User: The target is an HPr domain-containing protein from Oribacterium sp. oral taxon 078, or possibly one domain of it: MFSEKASGGTKMSTLNVMIPSAAGADDFVKKASGLPFDINLSAGSRVVDAKSILGILYLGVGKILQLTAASEELPYMKNTFSDYLV

The starting design is a 77-residue minibinder: NNWKKLKPKNRKLVLEIAGIIYNFIDKNGGADQVELILKRVRKELKSMGKHTEKELDEIIDVLRELVEDFVAKKAAQ

Backbone model:
């Protein structure tokens, strides 16, 4: 027996990003919200939905954040967030 | 008084959101971006589907008052 959900368990890929300002956060959320897959931002132990302006405001801007999604989405992540990659 | 219009659960929500916004503005600036921030907050709360349009307007009205008061006090310092 193979559990596809368990064996297809999500391999995650992480990119380093930097959002420079509140205007950047607005643009970032707009881009993230257009994606058809789950995507998270983190700073240390704090993890938030990348599609949430409140989440991004909570993490802050002007510092390196980790952008994480399923590994199969990595090309879309790189293309969508190319202006924010570090 | 817009505060009195809010249900207790929405008062707690407003204070939590205001705290996030205060800390963000204090550390990162963006005091000139208050309406942009509030527009996005409203859209996010609306997408959760737990509030009527009237409740959303009330929440945002109180948030605006709190954040603008914070910004004004910060500018006076």
């Amino acid at each position: 027996m193979f559990s596809e959900k368990a064996s297809g368990g999500t391999k995650m890929s992480t990119l380093n990003v930097m959002i420079p300002s509140a205007a950047g956060a607005d643009d970032f959320v707009k881009k993230a919200s257009g994606l058809p897959f789950d995507i998270n931002l983190s700073a240390g132990s704090r993890v938030v939905d990348a599609k949430s302006i409140l989440g991004i405001l909570y993490l802050g801007v002007g510092k390196i954040l980790q952008l994480t999604a399923a590994s199969e989405e990595l090309p879309y992540m790189k293309n969508t967030f190319s202006d924010y990659l570090v | 008084n817009n505060w009195k219009k809010l249900k207790p659960k929405n008062r707690k929500l407003v204070l939590e959101i205001a705290g996030i916004i205060y800390n963000f503005i204090d550390k990162n600036g963006g005091a000139d971006q208050v309406e942009l921030i509030l527009k996005r907050v409203r859209k996010e709360l609306k997408s959760m589907g737990k509030h009527t349009e009237k409740e959303l307007d009330e929440i945002i009205d109180v948030l605006r008052e709190l954040v603008e008061d914070f910004v004004a006090k910060k500018a006076a310092q």

How does it sit?

Expert: The binder's first helix lays Ile17, Ile20, Phe24 and Asn28 along a largely nonpolar target surface formed by Ala22, Leu54, Leu57, Gly60 and Val61. Its loop residue Gln33 also touches Ala22, while its second helix sets Leu36, Arg40, Val41 and Glu44 against target Asp26 and the stretch from Ser52 to Leu54. All structures and binding outcomes here are computed, not measured.

User: With this design as the template, what does I21A do? Binder Ile21, in the first helix, only grazes target Leu57.

Expert: Predicted affinity falls sharply, and the variant has no reliable pose. So faint a contact hardly explains that; Ile21 may support the binder's own packing.

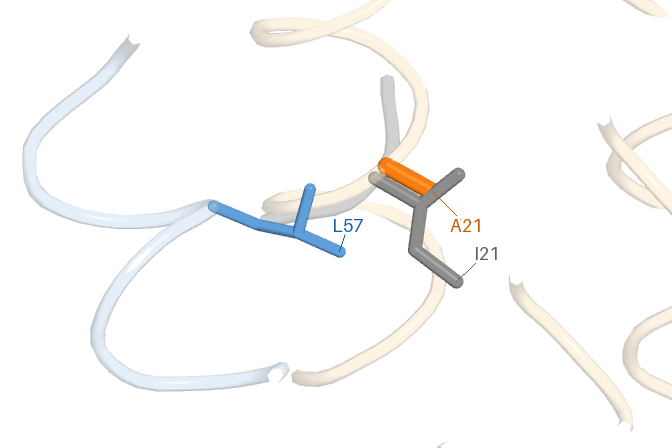
I21A near target Leu57, with the old side chain gray, the new one orange and target residues blue. Here and below, any dashes link polar atoms that lie close in one sampled model; some don't hold up in repeat predictions, and the text doesn't count them.

User: Nearby, binder Phe24 rests against target Ala22, Leu57, Gly60 and Val61. What about F24V?

Expert: The variant is far less likely to bind, by the model, and its placement is uncertain. Valine is probably too short to span what the ring covers.

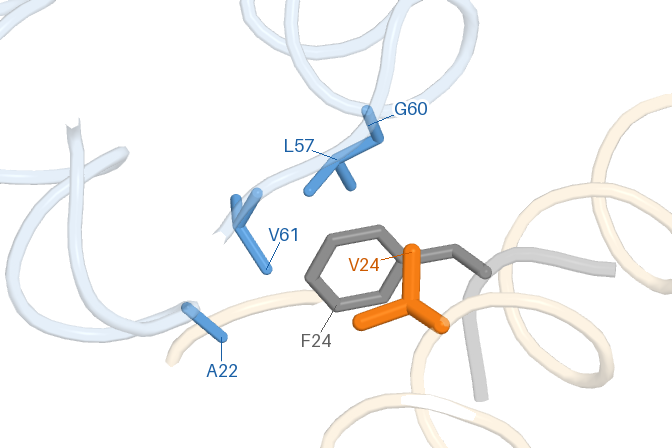
F24V with target Ala22, Leu57, Gly60 and Val61.

User: In the binder's second helix, Arg40 touches target Ile53 and forms a salt bridge with Asp26. And R40K?

Expert: Predicted affinity falls, with no dependable pose. Lysine keeps the positive charge, so charge alone seems not to satisfy this position.

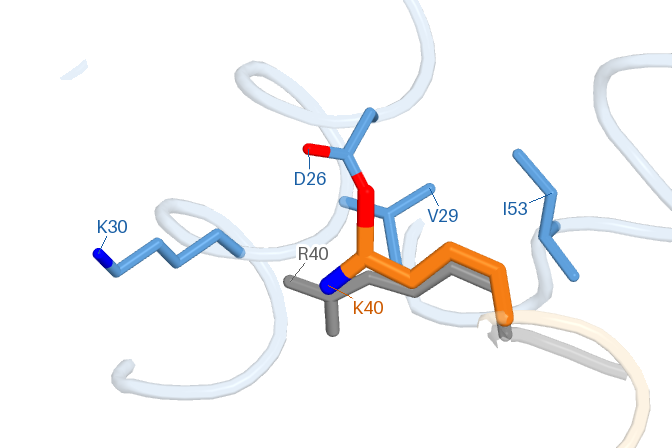
R40K with target Asp26, Val29, Lys30 and Ile53.

User: One turn along, binder Glu44 lies against target Ser52 and Leu54, hydrogen bonding to Ser52 and the Ile53 backbone. How does E44D fare?

Expert: Modelled affinity drops steeply, and no clear arrangement emerges. Aspartate is one carbon shorter, which may leave its carboxylate out of reach of those partners.

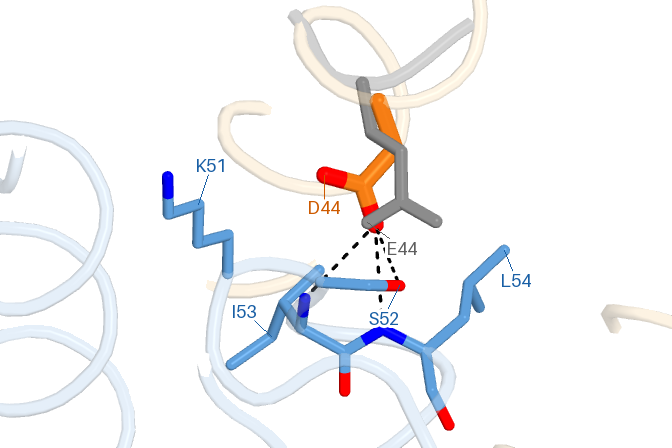
E44D with target Lys51, Ser52, Ile53 and Leu54.

User: What if E44P replaces that same hydrogen-bonding glutamate?

Expert: Binding becomes less likely, by the model, and the pose is unresolved. Proline's side chain cannot make those hydrogen bonds, and it may strain the helix.

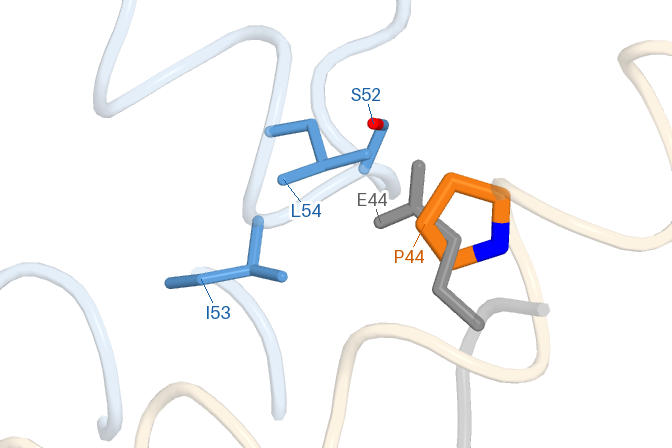
E44P with target Ser52, Ile53 and Leu54.

User: Back on the first helix, binder Ile20 sits against target Leu57. What comes of I20Y?

Expert: There is a large fall in predicted affinity, without a trustworthy pose. A bulky ring may not fit where compact isoleucine does.

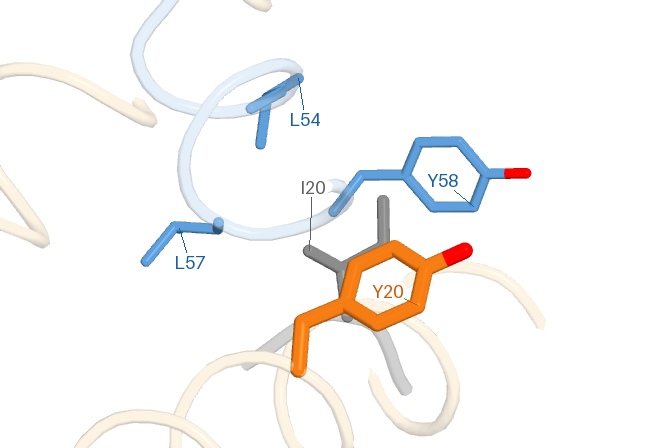
I20Y with target Leu54, Leu57 and Tyr58.

User: Binder Asn28, in the same helix, touches target Val61 and hydrogen bonds to its backbone. What does N28I give?

Expert: By the model, this variant is much less likely to bind, and it cannot be placed with confidence. Isoleucine offers no side-chain hydrogen bond, and its branching near the backbone may fit poorly beside this target loop.

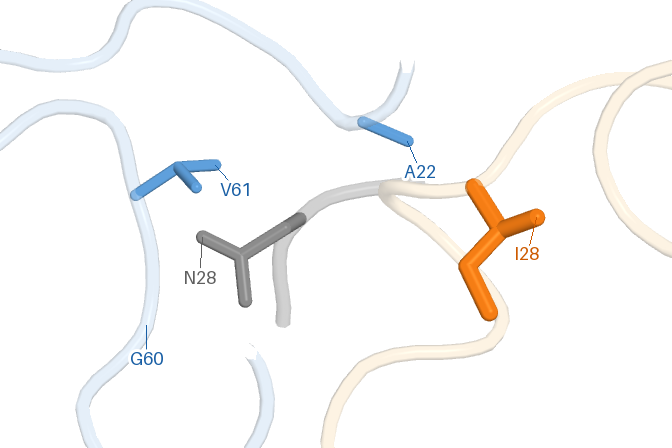
N28I laid onto the template's pose, with target Ala22, Gly60 and Val61.

User: How about I20M, at the binder isoleucine that meets target Leu57?

Expert: Predicted affinity falls a long way, leaving the pose in doubt. Methionine is nonpolar too, but longer and more flexible, which suggests that isoleucine's shape matters.

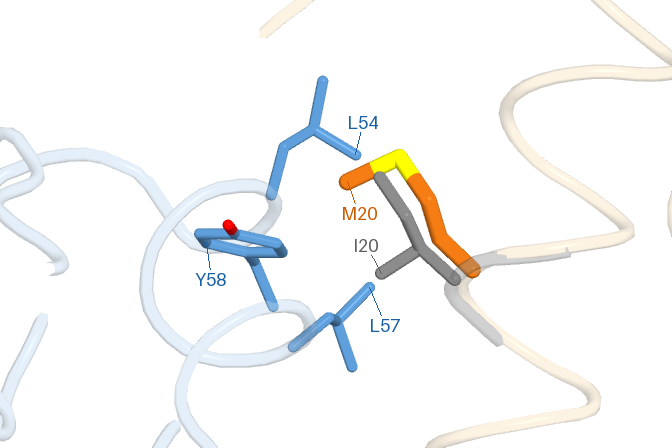
I20M with target Leu54, Leu57 and Tyr58.

User: F24Y adds a hydroxyl to the binder ring that covers target Ala22, Leu57, Gly60 and Val61. What happens?

Expert: Computed affinity falls. Tyr24 still contacts Leu57 and Val61 and hydrogen bonds to the Ala22 backbone, but no longer packs against Ala22 or Gly60. Accommodating the hydroxyl probably shifts the ring, costing more than the bond returns.

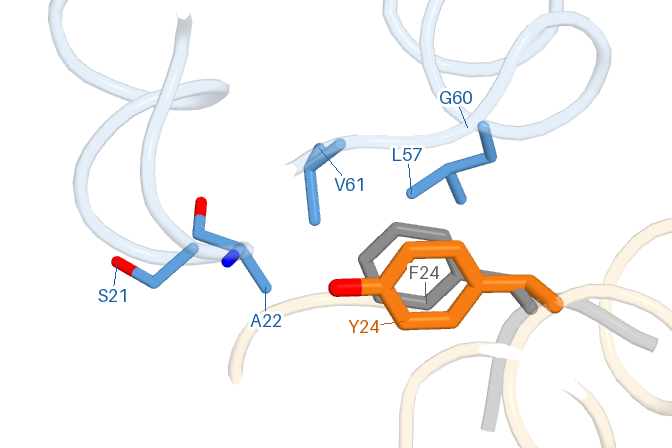
F24Y with target Ser21, Ala22, Leu57, Gly60 and Val61.

User: And N28Y, where the binder's asparagine hydrogen bonds to the target's Val61 backbone?

Expert: Predicted affinity rises, and this variant becomes the template. Tyr28 gives up that bond but lies against both Gly60 and Val61, while binder Arg40 gains contact with target Val29. The backbone bond is thus dispensable, and a flat ring may cover the exposed glycine in a way isoleucine cannot.

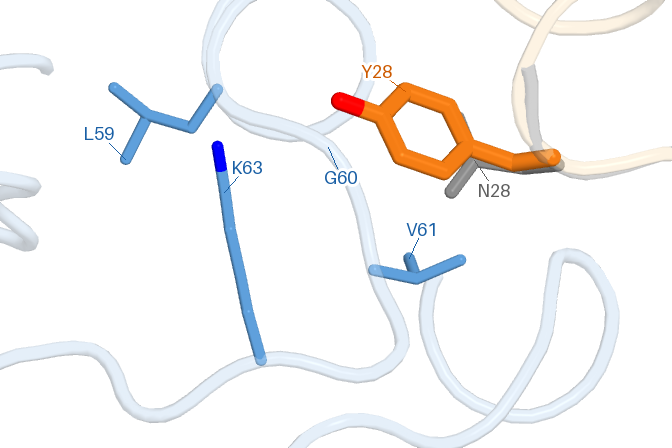
N28Y with target Leu59, Gly60, Val61 and Lys63.

User: In this template, binder Glu44 still hydrogen bonds to target Ser52 and the Ile53 backbone. What does E44H do?

Expert: It makes binding far less likely, by the model. His44 keeps touching Ser52 and Leu54 but makes neither hydrogen bond, so filling the space appears insufficient.

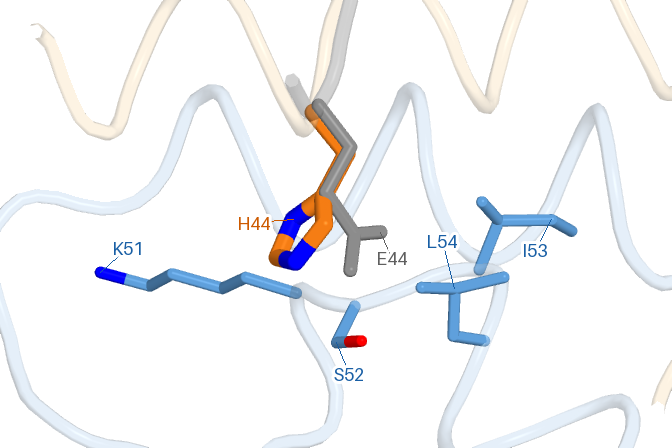
E44H with target Lys51, Ser52, Ile53 and Leu54.

User: What about E44A, trimming the same Ser52-bonded side chain to a methyl group?

Expert: Expected affinity falls heavily, and the model settles on no firm pose. Alanine suits helices, so the missing glutamate contacts are the likelier cause.

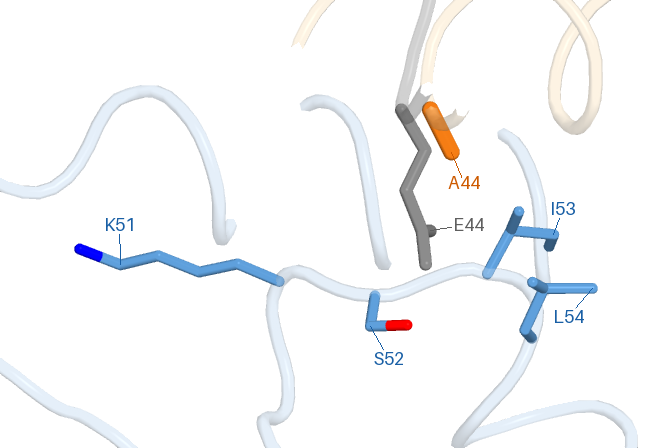
E44A with target Lys51, Ser52, Ile53 and Leu54.

User: That glutamate also leans on target Leu54. How does E44W turn out?

Expert: The variant is much less likely to bind, by the model, with no reliable placement. Tryptophan offers nonpolar surface but cannot mimic a carboxylate, which probably accepts hydrogen bonds where the target helix begins at Ile53.

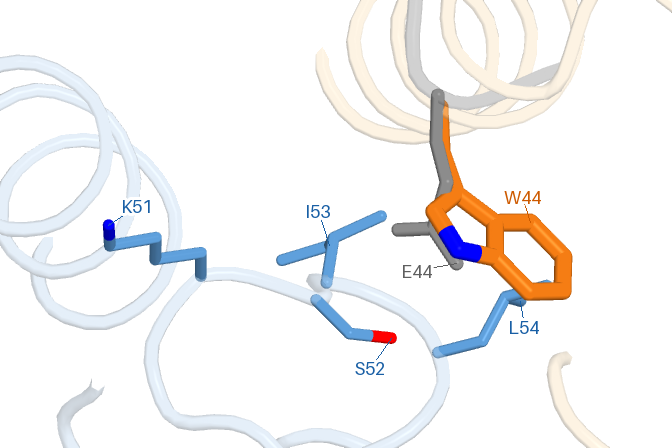
E44W laid onto the template's pose, with target Lys51, Ser52, Ile53 and Leu54.

User: Val67, in the binder's third helix, has no consistent contact with the target. What is the effect of V67T?

Expert: Predicted affinity rises, so the template now carries N28Y+V67T. Thr67 makes no lasting target contact either, and binder Arg40 loses its contact with target Val29. The contacts don't explain the gain.

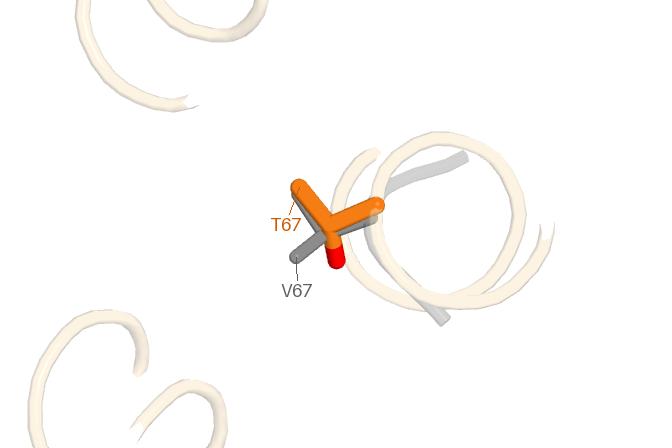
V67T, with no target residue close enough to draw.

User: Binder Arg40 now touches target Asp26, Lys30 and Ile53, with its salt bridge to Asp26 intact. What does R40S do?

Expert: Predicted affinity rises greatly, and the swap joins the template. Ser40 hydrogen bonds to Asp26 and still touches Ile53. Elsewhere, binder Ile37 gains contact with target Ala22, while binder Val41 loses Leu54. A small polar residue may let the helix settle better and avoid a positive charge beside Lys30, neither of which lysine would offer.

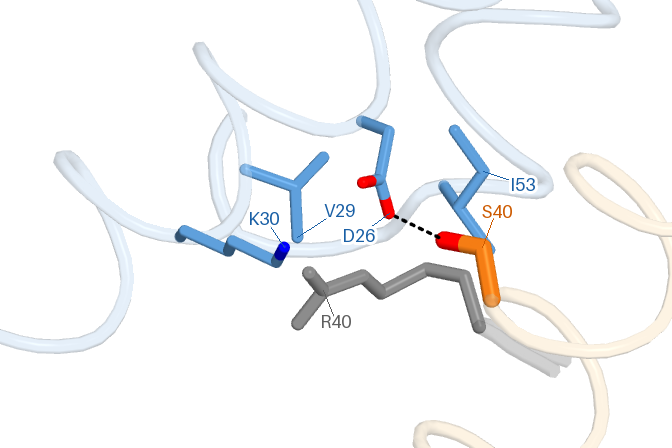
R40S with target Asp26, Val29, Lys30 and Ile53.

User: Here binder Phe24 contacts target Ala22, Leu57 and Val61. What about F24L?

Expert: Modelled affinity falls sharply, and the pose becomes uncertain. Leucine is nonpolar but presumably lacks the breadth of the flat ring.

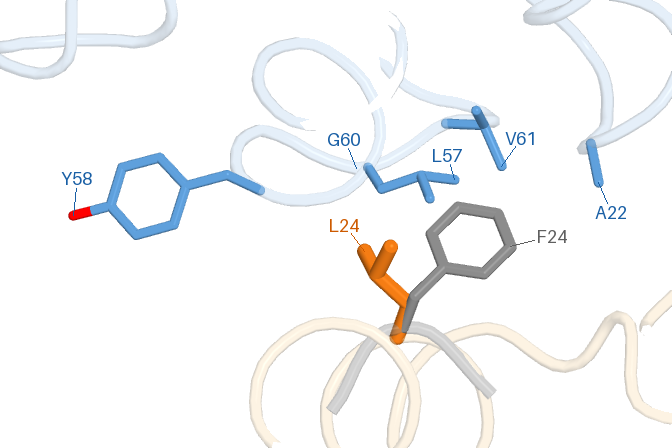
F24L laid onto the template's pose, with target Ala22, Leu57, Tyr58, Gly60 and Val61.

User: Which design comes out best overall?

Expert: The one carrying N28Y+R40S+V67T: NNWKKLKPKNRKLVLEIAGIIYNFIDKYGGADQVELILKSVRKELKSMGKHTEKELDEIIDVLRELTEDFVAKKAAQ

By the model, it is far more likely to bind than the starting design. Its interface is predicted with confidence and includes a hydrogen bond from binder Tyr28 to target Lys63.

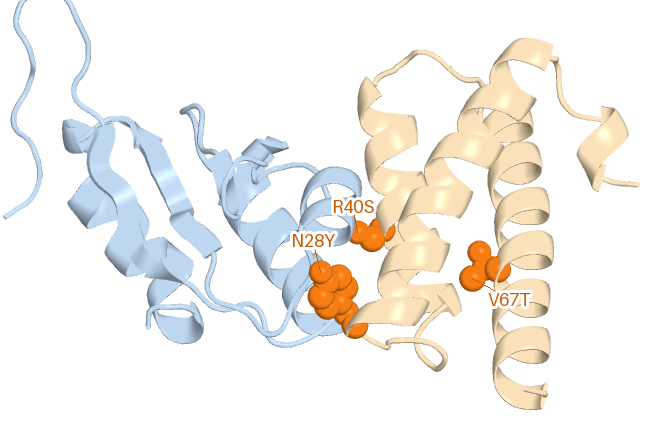
The final complex, with the target pale blue, the binder pale orange and the side chains changed from the start as orange spheres.

User: What does this target want from a binder?

Expert: On the binder's first helix, the predictions favor closely fitted side chains: Ile20 against target Leu57, Phe24 across Ala22, Leu57 and Val61, and Tyr28 over Gly60 and Val61. Ile21 is worth keeping despite its faint contact. On the second helix, they favor small, polar Ser40 beside target Asp26, and Glu44 hydrogen bonding to Ser52 and the Ile53 backbone. Thr67 is preferred too, for unclear reasons. Binder Ile17, Gln33, Leu36 and Ile37 add contacts but are untested.

The predictions argue against tyrosine or methionine at binder position 20, alanine at 21, a smaller side chain or added hydroxyl at 24, isoleucine at 28, long positive side chains at 40, and every tested replacement for Glu44, even aspartate.